The surface this antibody Fv covered on its target, a bacterial helix-turn-helix domain protein, ran along one face of a helix and onto neighbouring loops and a strand, mixing charged side chains with hydrophobic ones.

Target sequence: MAGIRAARLDRSPRLQRVLELLSDGRWYSTLDIVIGAGVCAVNSCIAELRANGIPVVCRRVGRERFEYRIGSSDGRA

Starting Fv: VH: QVQLVQSGAEVKKPGASVKVSCKGSGYTFTDNNIHWVRQAPGQRLEWIGEINPKSGTTRYNQKFKGRVTLTVDISASTAYMELSSLRSEDTAVYYCARSGRVIVFFDIWGQGTLVTVSS VL: DVVMTQSPLSLPVTPGEPASISCRSSQSLLNDLGLDSLNWYLQKPGQSPQLLIYGGKIRKSGVPDRFSGSGSGTDFTLKISRVEAEDVGVYYCMQTLQYPFTFGQGTKVEIK

Co-folded model of the target and the binder:
Amino acid sequence: MAGIRAARLDRSPRLQRVLELLSDGRWYSTLDIVIGAGVCAVNSCIAELRANGIPVVCRRVGRERFEYRIGSSDGRA
Amino acid sequence: QVQLVQSGAEVKKPGASVKVSCKGSGYTFTDNNIHWVRQAPGQRLEWIGEINPKSGTTRYNQKFKGRVTLTVDISASTAYMELSSLRSEDTAVYYCARSGRVIVFFDIWGQGTLVTVSS
Amino acid sequence: DVVMTQSPLSLPVTPGEPASISCRSSQSLLNDLGLDSLNWYLQKPGQSPQLLIYGGKIRKSGVPDRFSGSGSGTDFTLKISRVEAEDVGVYYCMQTLQYPFTFGQGTKVEIK
Repeated sequence: MAGIRAARLDRSPRLQRVLELLSDGRWYSTLDIVIGAGVCAVNSCIAELRANGIPVVCRRVGRERFEYRIGSSDGRA
Repeated sequence: QVQLVQSGAEVKKPGASVKVSCKGSGYTFTDNNIHWVRQAPGQRLEWIGEINPKSGTTRYNQKFKGRVTLTVDISASTAYMELSSLRSEDTAVYYCARSGRVIVFFDIWGQGTLVTVSS
Repeated sequence: DVVMTQSPLSLPVTPGEPASISCRSSQSLLNDLGLDSLNWYLQKPGQSPQLLIYGGKIRKSGVPDRFSGSGSGTDFTLKISRVEAEDVGVYYCMQTLQYPFTFGQGTKVEIK
């Protein structure tokens, strides 16, 4: 689901801060994103990044712990 | 604060080598790649290569292949660029810059190191 | 190598007026993340380059909103909605899709 209900990445400072944090390709916990990108609604930010075409992947690392990273790149890793 | 601090200016004769250092602080050094870029007087920026400090993996602009070597000292949070067989055309300001590995942009640059090659 | 071509190479401006800089690549820069592998940098006189825009159109945190990037594929534009005195310097586009990474020639923006 894209476009109408998600903020545009190029016009959303909060989405840009999350993208900048994730740009190194590391796994980040929900708390890491709250603190590192200065956002409150991490799940919403991730959903909106995905709606903008950014392949953010999620993994479970504990019973209530999840981590996020960008799922692919064009060979810079 | 995140910063990259480079070694001082160098004057070299043709045929010599130069080694420029780039020390990172304010972030985990192995989380980002280090790139080297130069700028000859009045010319555009030119990418030299990159190194992944965690793996040691390097990539070089083929223009410099055989003359440039990128290394790191993780314990010192320092990257090095060594350029050999210097020519007058190598006179330039040399910059280091860091990037992410997945989305590449150079968000932090060193202050630059002038290398002058003259007889 | 991907060739990056900027125009104009020299751009005298009056403070308060808009400026527009074009960058064209010899091949598409669209990457597998759905972003363009295209960055814009400003090098102020006597300083290191500083990042303005990445991903073709995404403004780096802390960069004033008078800077905007647009375009996709092979044609990109950097716009400054109202030029200020501190905006003088040389603007470079850079592609990061393919090694070696390559820069445009630079566009020198100066107050006339």

Residues are numbered sequentially along each chain, not by an antibody scheme. Every structure and binding outcome here came from computation, not experiment.

At the start, heavy-chain CDR3 lay against target Ser23, light-chain CDR2 lay near target Glu20, and light-chain CDR1 covered target Ile54, Pro55 and Ile70. This design served as the first lead.

## Trial 1: light-chain Ser61

The first trial put glutamate in place of light-chain Ser61, which hydrogen-bonded to target Glu20 through both backbone and side chain. The glutamate form was predicted to perform on a par with the current lead and was not kept. It retained the backbone bond and rested against target Arg17, while light-chain Tyr54 gained a hydrogen bond to target Glu20, perhaps offsetting the lost serine bond.

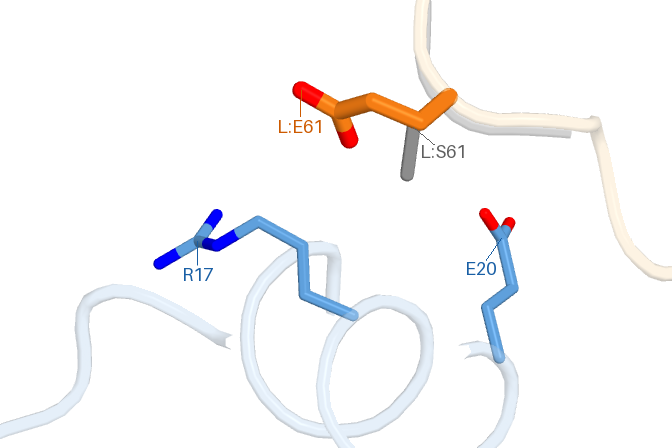
Glutamate (orange) in place of light-chain Ser61 (gray), with target Arg17 and Glu20 in blue. Here and below, any dashes link polar atoms that lie close in one sampled model; the description keeps to bonds found in a majority of the models.

## Trial 2: light-chain Arg59

Serine went in place of light-chain Arg59, which only grazed target Gln16 and Glu20. The substitution appeared inconsequential for predicted binding and was dropped. Serine grazed the same residues, suggesting that the positive charge had contributed little.

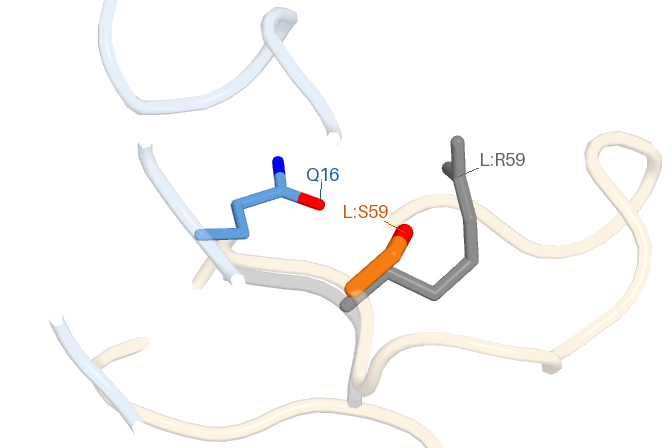
Serine in place of light-chain Arg59, near target Gln16.

## Trial 3: light-chain Thr96

Aspartate was tried in place of light-chain Thr96, which scarcely reached target Arg76. The variant was expected to come out level with the current lead, which stayed. Aspartate formed a backbone hydrogen bond with that arginine but no salt bridge, despite the opposite charges.

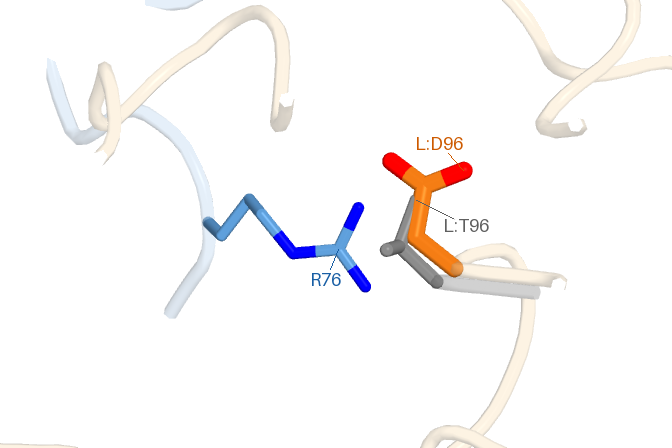
Aspartate in place of light-chain Thr96, beside target Arg76.

## Trial 4: light-chain Tyr54

Asparagine went in place of light-chain Tyr54, a framework residue lying against target Leu19 and Glu20. The modelled grip loosened relative to the current lead, so tyrosine stayed. The variant could not be placed reliably on the target; a short polar side chain probably could not cover the helix as the aromatic ring had.

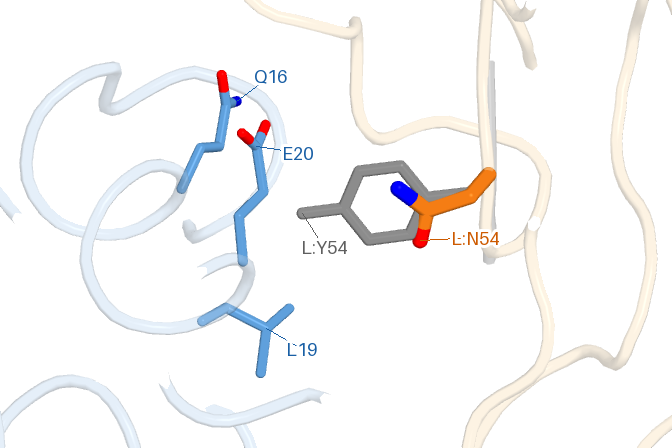
Asparagine in place of light-chain Tyr54, overlaid on the earlier design's pose, with target Gln16, Leu19 and Glu20.

## Trial 5: light-chain Tyr99

This trial put lysine in place of light-chain Tyr99, which brushed target Gly75 and Arg76. The computed outcome was essentially no change, and the current lead stood. Lysine made no lasting contact, so the ring's light touch was probably dispensable.

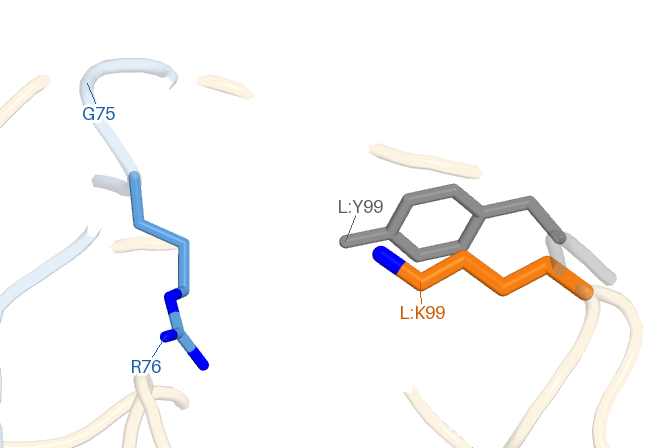
Lysine in place of light-chain Tyr99, with target Gly75 and Arg76.

## Trial 6: heavy-chain Val102 and light-chain Leu35

Tyrosine in place of heavy-chain Val102 was paired with glutamate in place of light-chain Leu35. The valine shared a backbone hydrogen bond with target Ser23 and nestled against target Gly25 and Ile70; the leucine met target Ile54.

The variant was predicted to bind less avidly than the current lead and was set aside. No dependable pose emerged. Crowding by the ring or a charge facing a hydrophobic residue could have been responsible, but the trial did not separate them.

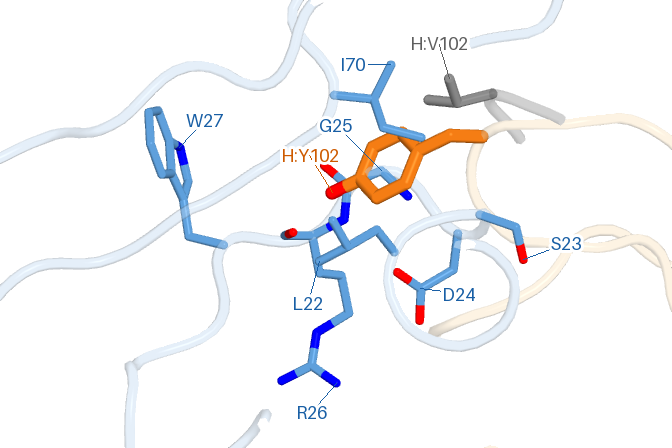
Tyrosine in place of heavy-chain Val102, overlaid on the earlier design's pose, with target Leu22 through Trp27 and Ile70.

## Trial 7: light-chain Arg59

Leucine went in place of light-chain Arg59, at the fringe of target Gln16 and Glu20. The leucine form was predicted to perform better and became the current lead.

Leucine's own contacts were just as faint, but light-chain Tyr54 gained a hydrogen bond to target Glu20. That bond had appeared in trial 1 without a net benefit, so it was at most a partial explanation. Since serine had changed little here, leucine's hydrophobic bulk may have helped settle the loop.

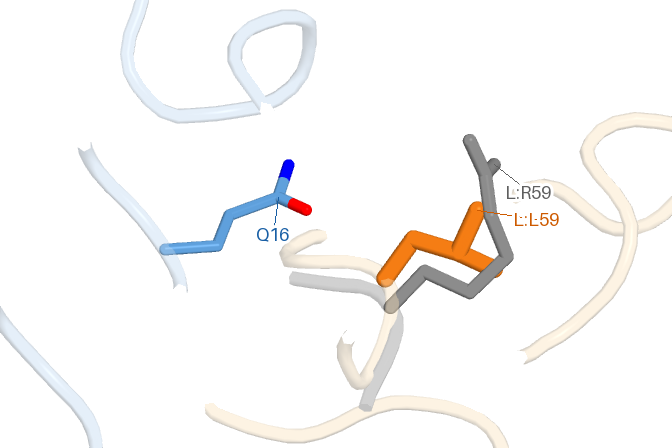
Leucine in place of light-chain Arg59, near target Gln16.

## Trial 8: light-chain Leu59

Alanine was tried in place of light-chain Leu59, which skimmed target Gln16 and Glu20. The substitution appeared detrimental to predicted binding, and leucine stayed. Alanine made the same marginal contacts, which left the difference unexplained, though it fitted a role for leucine in supporting the loop.

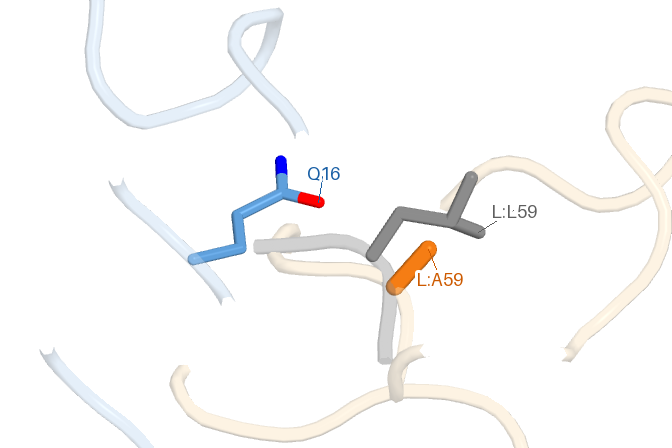
Alanine in place of light-chain Leu59, near target Gln16.

## Trial 9: heavy-chain Arg101

Proline went in place of heavy-chain Arg101, whose backbone hydrogen-bonded to that of target Ser23. The variant was expected to come out far behind the current lead and was dropped. Its placement on the target was uncertain. Proline lacks an amide hydrogen and restricts the backbone, so it probably disrupted the loop's pairing with the target.

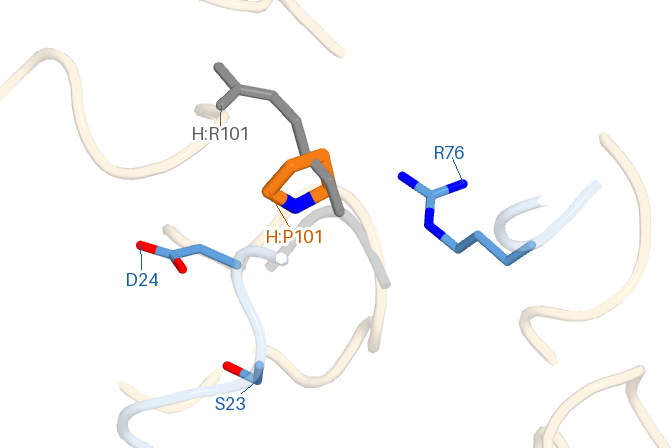
Proline in place of heavy-chain Arg101, with target Ser23, Asp24 and Arg76.

## Trial 10: heavy-chain Val102

This trial put histidine in place of heavy-chain Val102, which bonded to the backbone of target Ser23 and sat against target Gly25 and Ile70. The modelled grip loosened, so the current lead was retained. No trustworthy pose was obtained, but a larger, polar ring plausibly fitted this spot less well than compact valine.

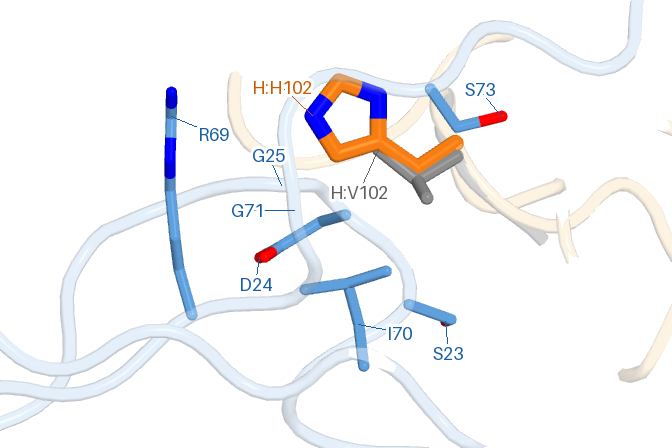
Histidine in place of heavy-chain Val102, among target residues including Ser23, Gly25 and Ile70.

## Trial 11: light-chain Leu35 and Ile58

The light chain received isoleucine in place of Leu35, which touched target Ile54, and valine in place of Ile58, which touched target Leu9 and Gln16. The computed outcome was a decline from the current lead, and neither was kept. The bound arrangement was unresolved. Both substitutions preserved hydrophobicity, suggesting that shape or reach mattered at one or both sites.

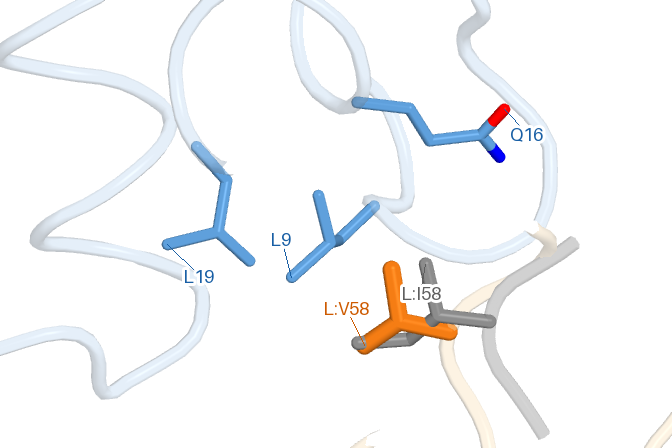
Valine in place of light-chain Ile58, with target Leu9, Gln16 and Leu19.

## Trial 12: heavy-chain Phe105

Proline was tried in place of heavy-chain Phe105, which leaned on target Glu20 and Ser23. The variant was predicted to bind far less avidly than the current lead and was discarded. It yielded no convincing pose. Proline probably both removed packing against the helix and distorted the loop.

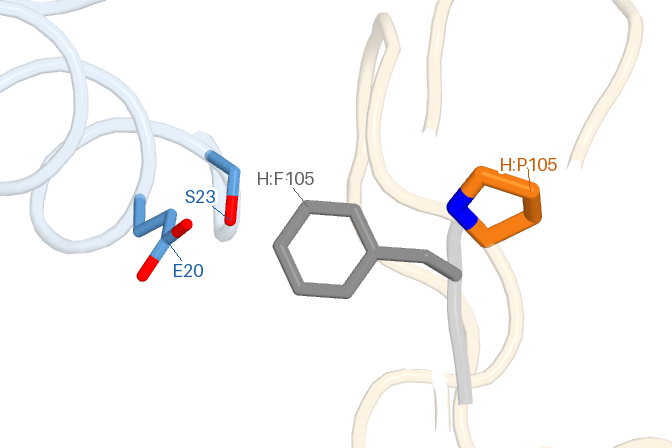
Proline in place of heavy-chain Phe105, with target Glu20 and Ser23.

## Trial 13: heavy-chain Arg101 and Phe105

The heavy chain received lysine in place of Arg101, a backbone partner of target Ser23, and methionine in place of Phe105, which lay against target Glu20 and Ser23. This form was predicted to outperform the current lead, and both substitutions were carried forward.

Lysine preserved the backbone bond, and methionine kept the contact with target Glu20 but not Ser23. Unlike proline, these flexible residues may have eased the fit while leaving the backbone intact. The contacts showed no clear cause, and neither substitution could be credited alone.

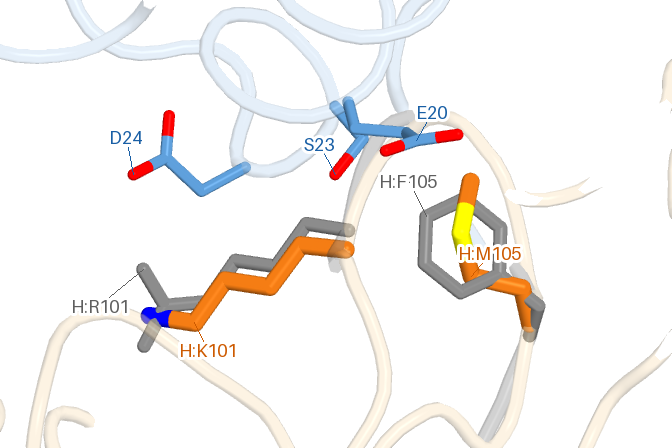
Lysine and methionine in place of heavy-chain Arg101 and Phe105, with target Glu20, Ser23 and Asp24.

## Trial 14: heavy-chain Asn52

Aspartate went in place of heavy-chain Asn52, which had no consistent contact with the target. The substitution appeared inconsequential for predicted binding, leaving the current lead unchanged. Aspartate also stayed off the target. Heavy-chain Ile103 lost its packing against target Ile70, apparently at little cost.

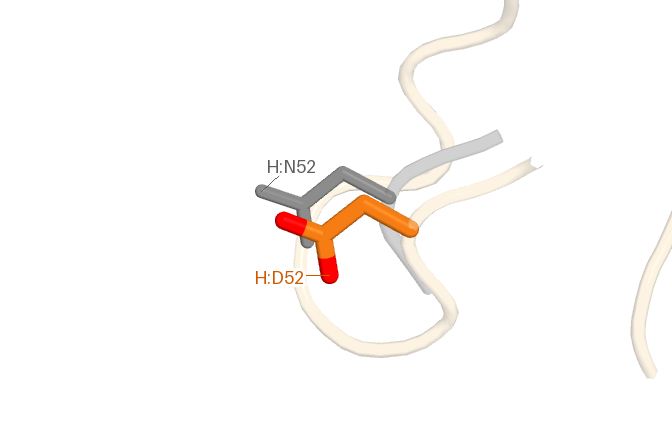
Aspartate in place of heavy-chain Asn52, with no target residue close enough to draw.

## Trial 15: heavy-chain Arg59

Tryptophan was tried in place of heavy-chain Arg59, another residue without a stable target contact. The variant was expected to fall far behind the current lead and was dropped. Tryptophan made no stable contact either, so the contacts did not explain the loss.

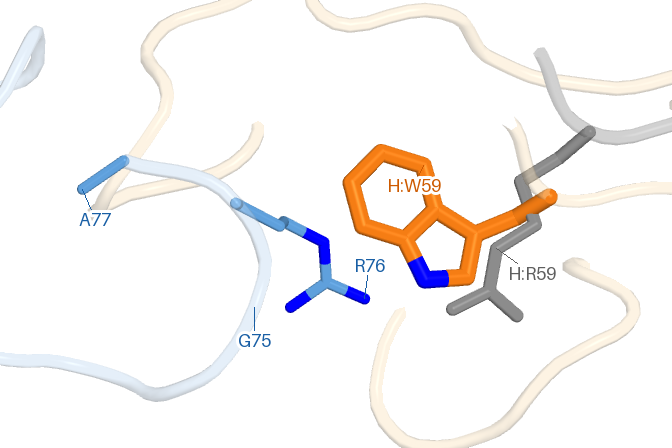
Tryptophan in place of heavy-chain Arg59, with target Gly75, Arg76 and Ala77.

## Trial 16: light-chain Lys57

Histidine went in place of light-chain Lys57, which rested against target Asp10. The modelled grip neither tightened nor loosened appreciably, and the current lead stood. Histidine hardly reached the aspartate, suggesting that this contact carried little weight.

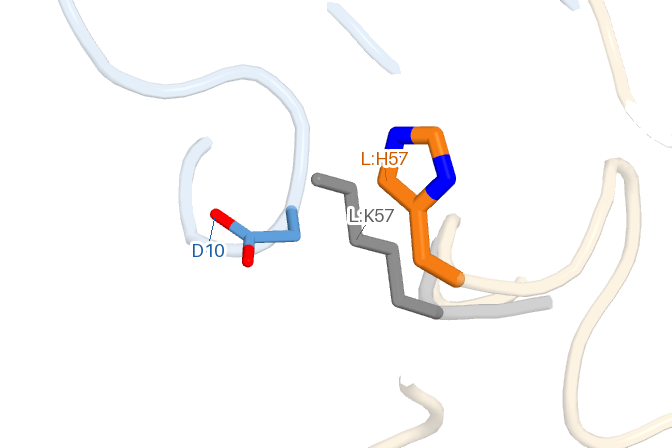
Histidine in place of light-chain Lys57, near target Asp10.

## Trial 17: heavy-chain Asp31

This trial put histidine in place of heavy-chain Asp31, which lay against target Arg26 and formed a salt bridge with it, but also sat near the like charge of target Asp24. The computed outcome was an improvement, and the variant became the current lead.

Histidine packed against target Arg26 and hydrogen-bonded to it, while heavy-chain Ile103 lost contact with target Ile70. Relief of the charge repulsion probably outweighed the lost salt bridge.

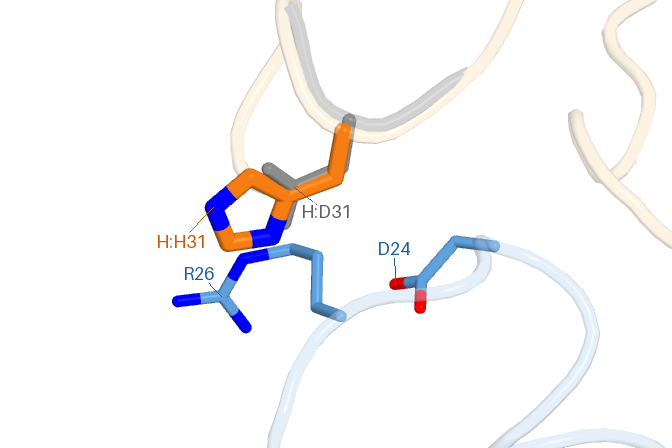
Histidine in place of heavy-chain Asp31, with target Asp24 and Arg26.

## Trial 18: heavy-chain His31 and light-chain Leu59

Serine in place of heavy-chain His31 was combined with arginine in place of light-chain Leu59. The histidine had touched and hydrogen-bonded to target Arg26; the leucine had brushed target Asp10, Gln16 and Glu20. The variant was predicted to bind far less avidly than the current lead and was not kept.

Serine still touched target Arg26 but lost the hydrogen bond, and arginine grazed target Gln16 and Glu20. Light-chain Lys57 and Ile58 gained packing against target Asp10 and Gln16, respectively. Trial 7 suggested that giving up leucine contributed to the decline, and the missing bond may have added to it.

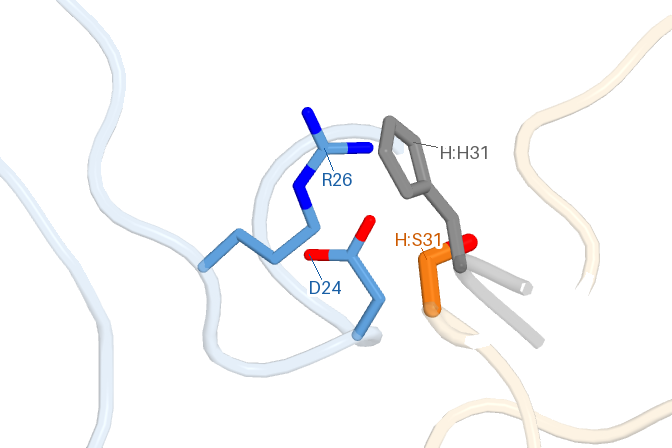
Serine in place of heavy-chain His31, with target Asp24 and Arg26.

## The best design and what the predictions favored

The trial 17 design ranked highest, far above the start in predicted binding, with a moderately confident interface. It carried heavy-chain His31, Lys101 and Met105 and light-chain Leu59.

Its sequence: VH: QVQLVQSGAEVKKPGASVKVSCKGSGYTFTHNNIHWVRQAPGQRLEWIGEINPKSGTTRYNQKFKGRVTLTVDISASTAYMELSSLRSEDTAVYYCARSGKVIVMFDIWGQGTLVTVSS VL: DVVMTQSPLSLPVTPGEPASISCRSSQSLLNDLGLDSLNWYLQKPGQSPQLLIYGGKILKSGVPDRFSGSGSGTDFTLKISRVEAEDVGVYYCMQTLQYPFTFGQGTKVEIK

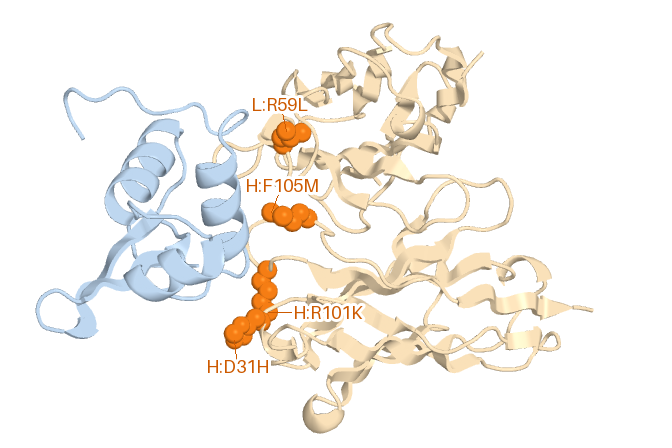
The final complex, with the target pale blue, the binder pale orange and side chains that differ from the start as orange spheres.

The predictions favored a heavy-chain CDR3 whose backbone at positions 101 to 103 paired with target Ser23, with compact valine at 102 against target Gly25 and Ile70, and lysine at 101 combined with methionine at 105. At heavy-chain 31, they preferred histidine, which could bond to target Arg26 without bringing a negative charge near target Asp24.

On the light chain, aromatic Tyr54 covered the helix and joined Lys60 and Ser61 around target Glu20. Light-chain Leu33, Leu35 and Ile58 supplied hydrophobic packing, and leucine was preferred at 59 despite little direct contact. Charged substitutions at the rim brought no predicted gain.

The predictions argued against proline at heavy-chain 101 or 105, a bulky ring at heavy-chain 102, tryptophan at heavy-chain 59, a small polar residue at light-chain 54, and reshaping light-chain 35 and 58 together.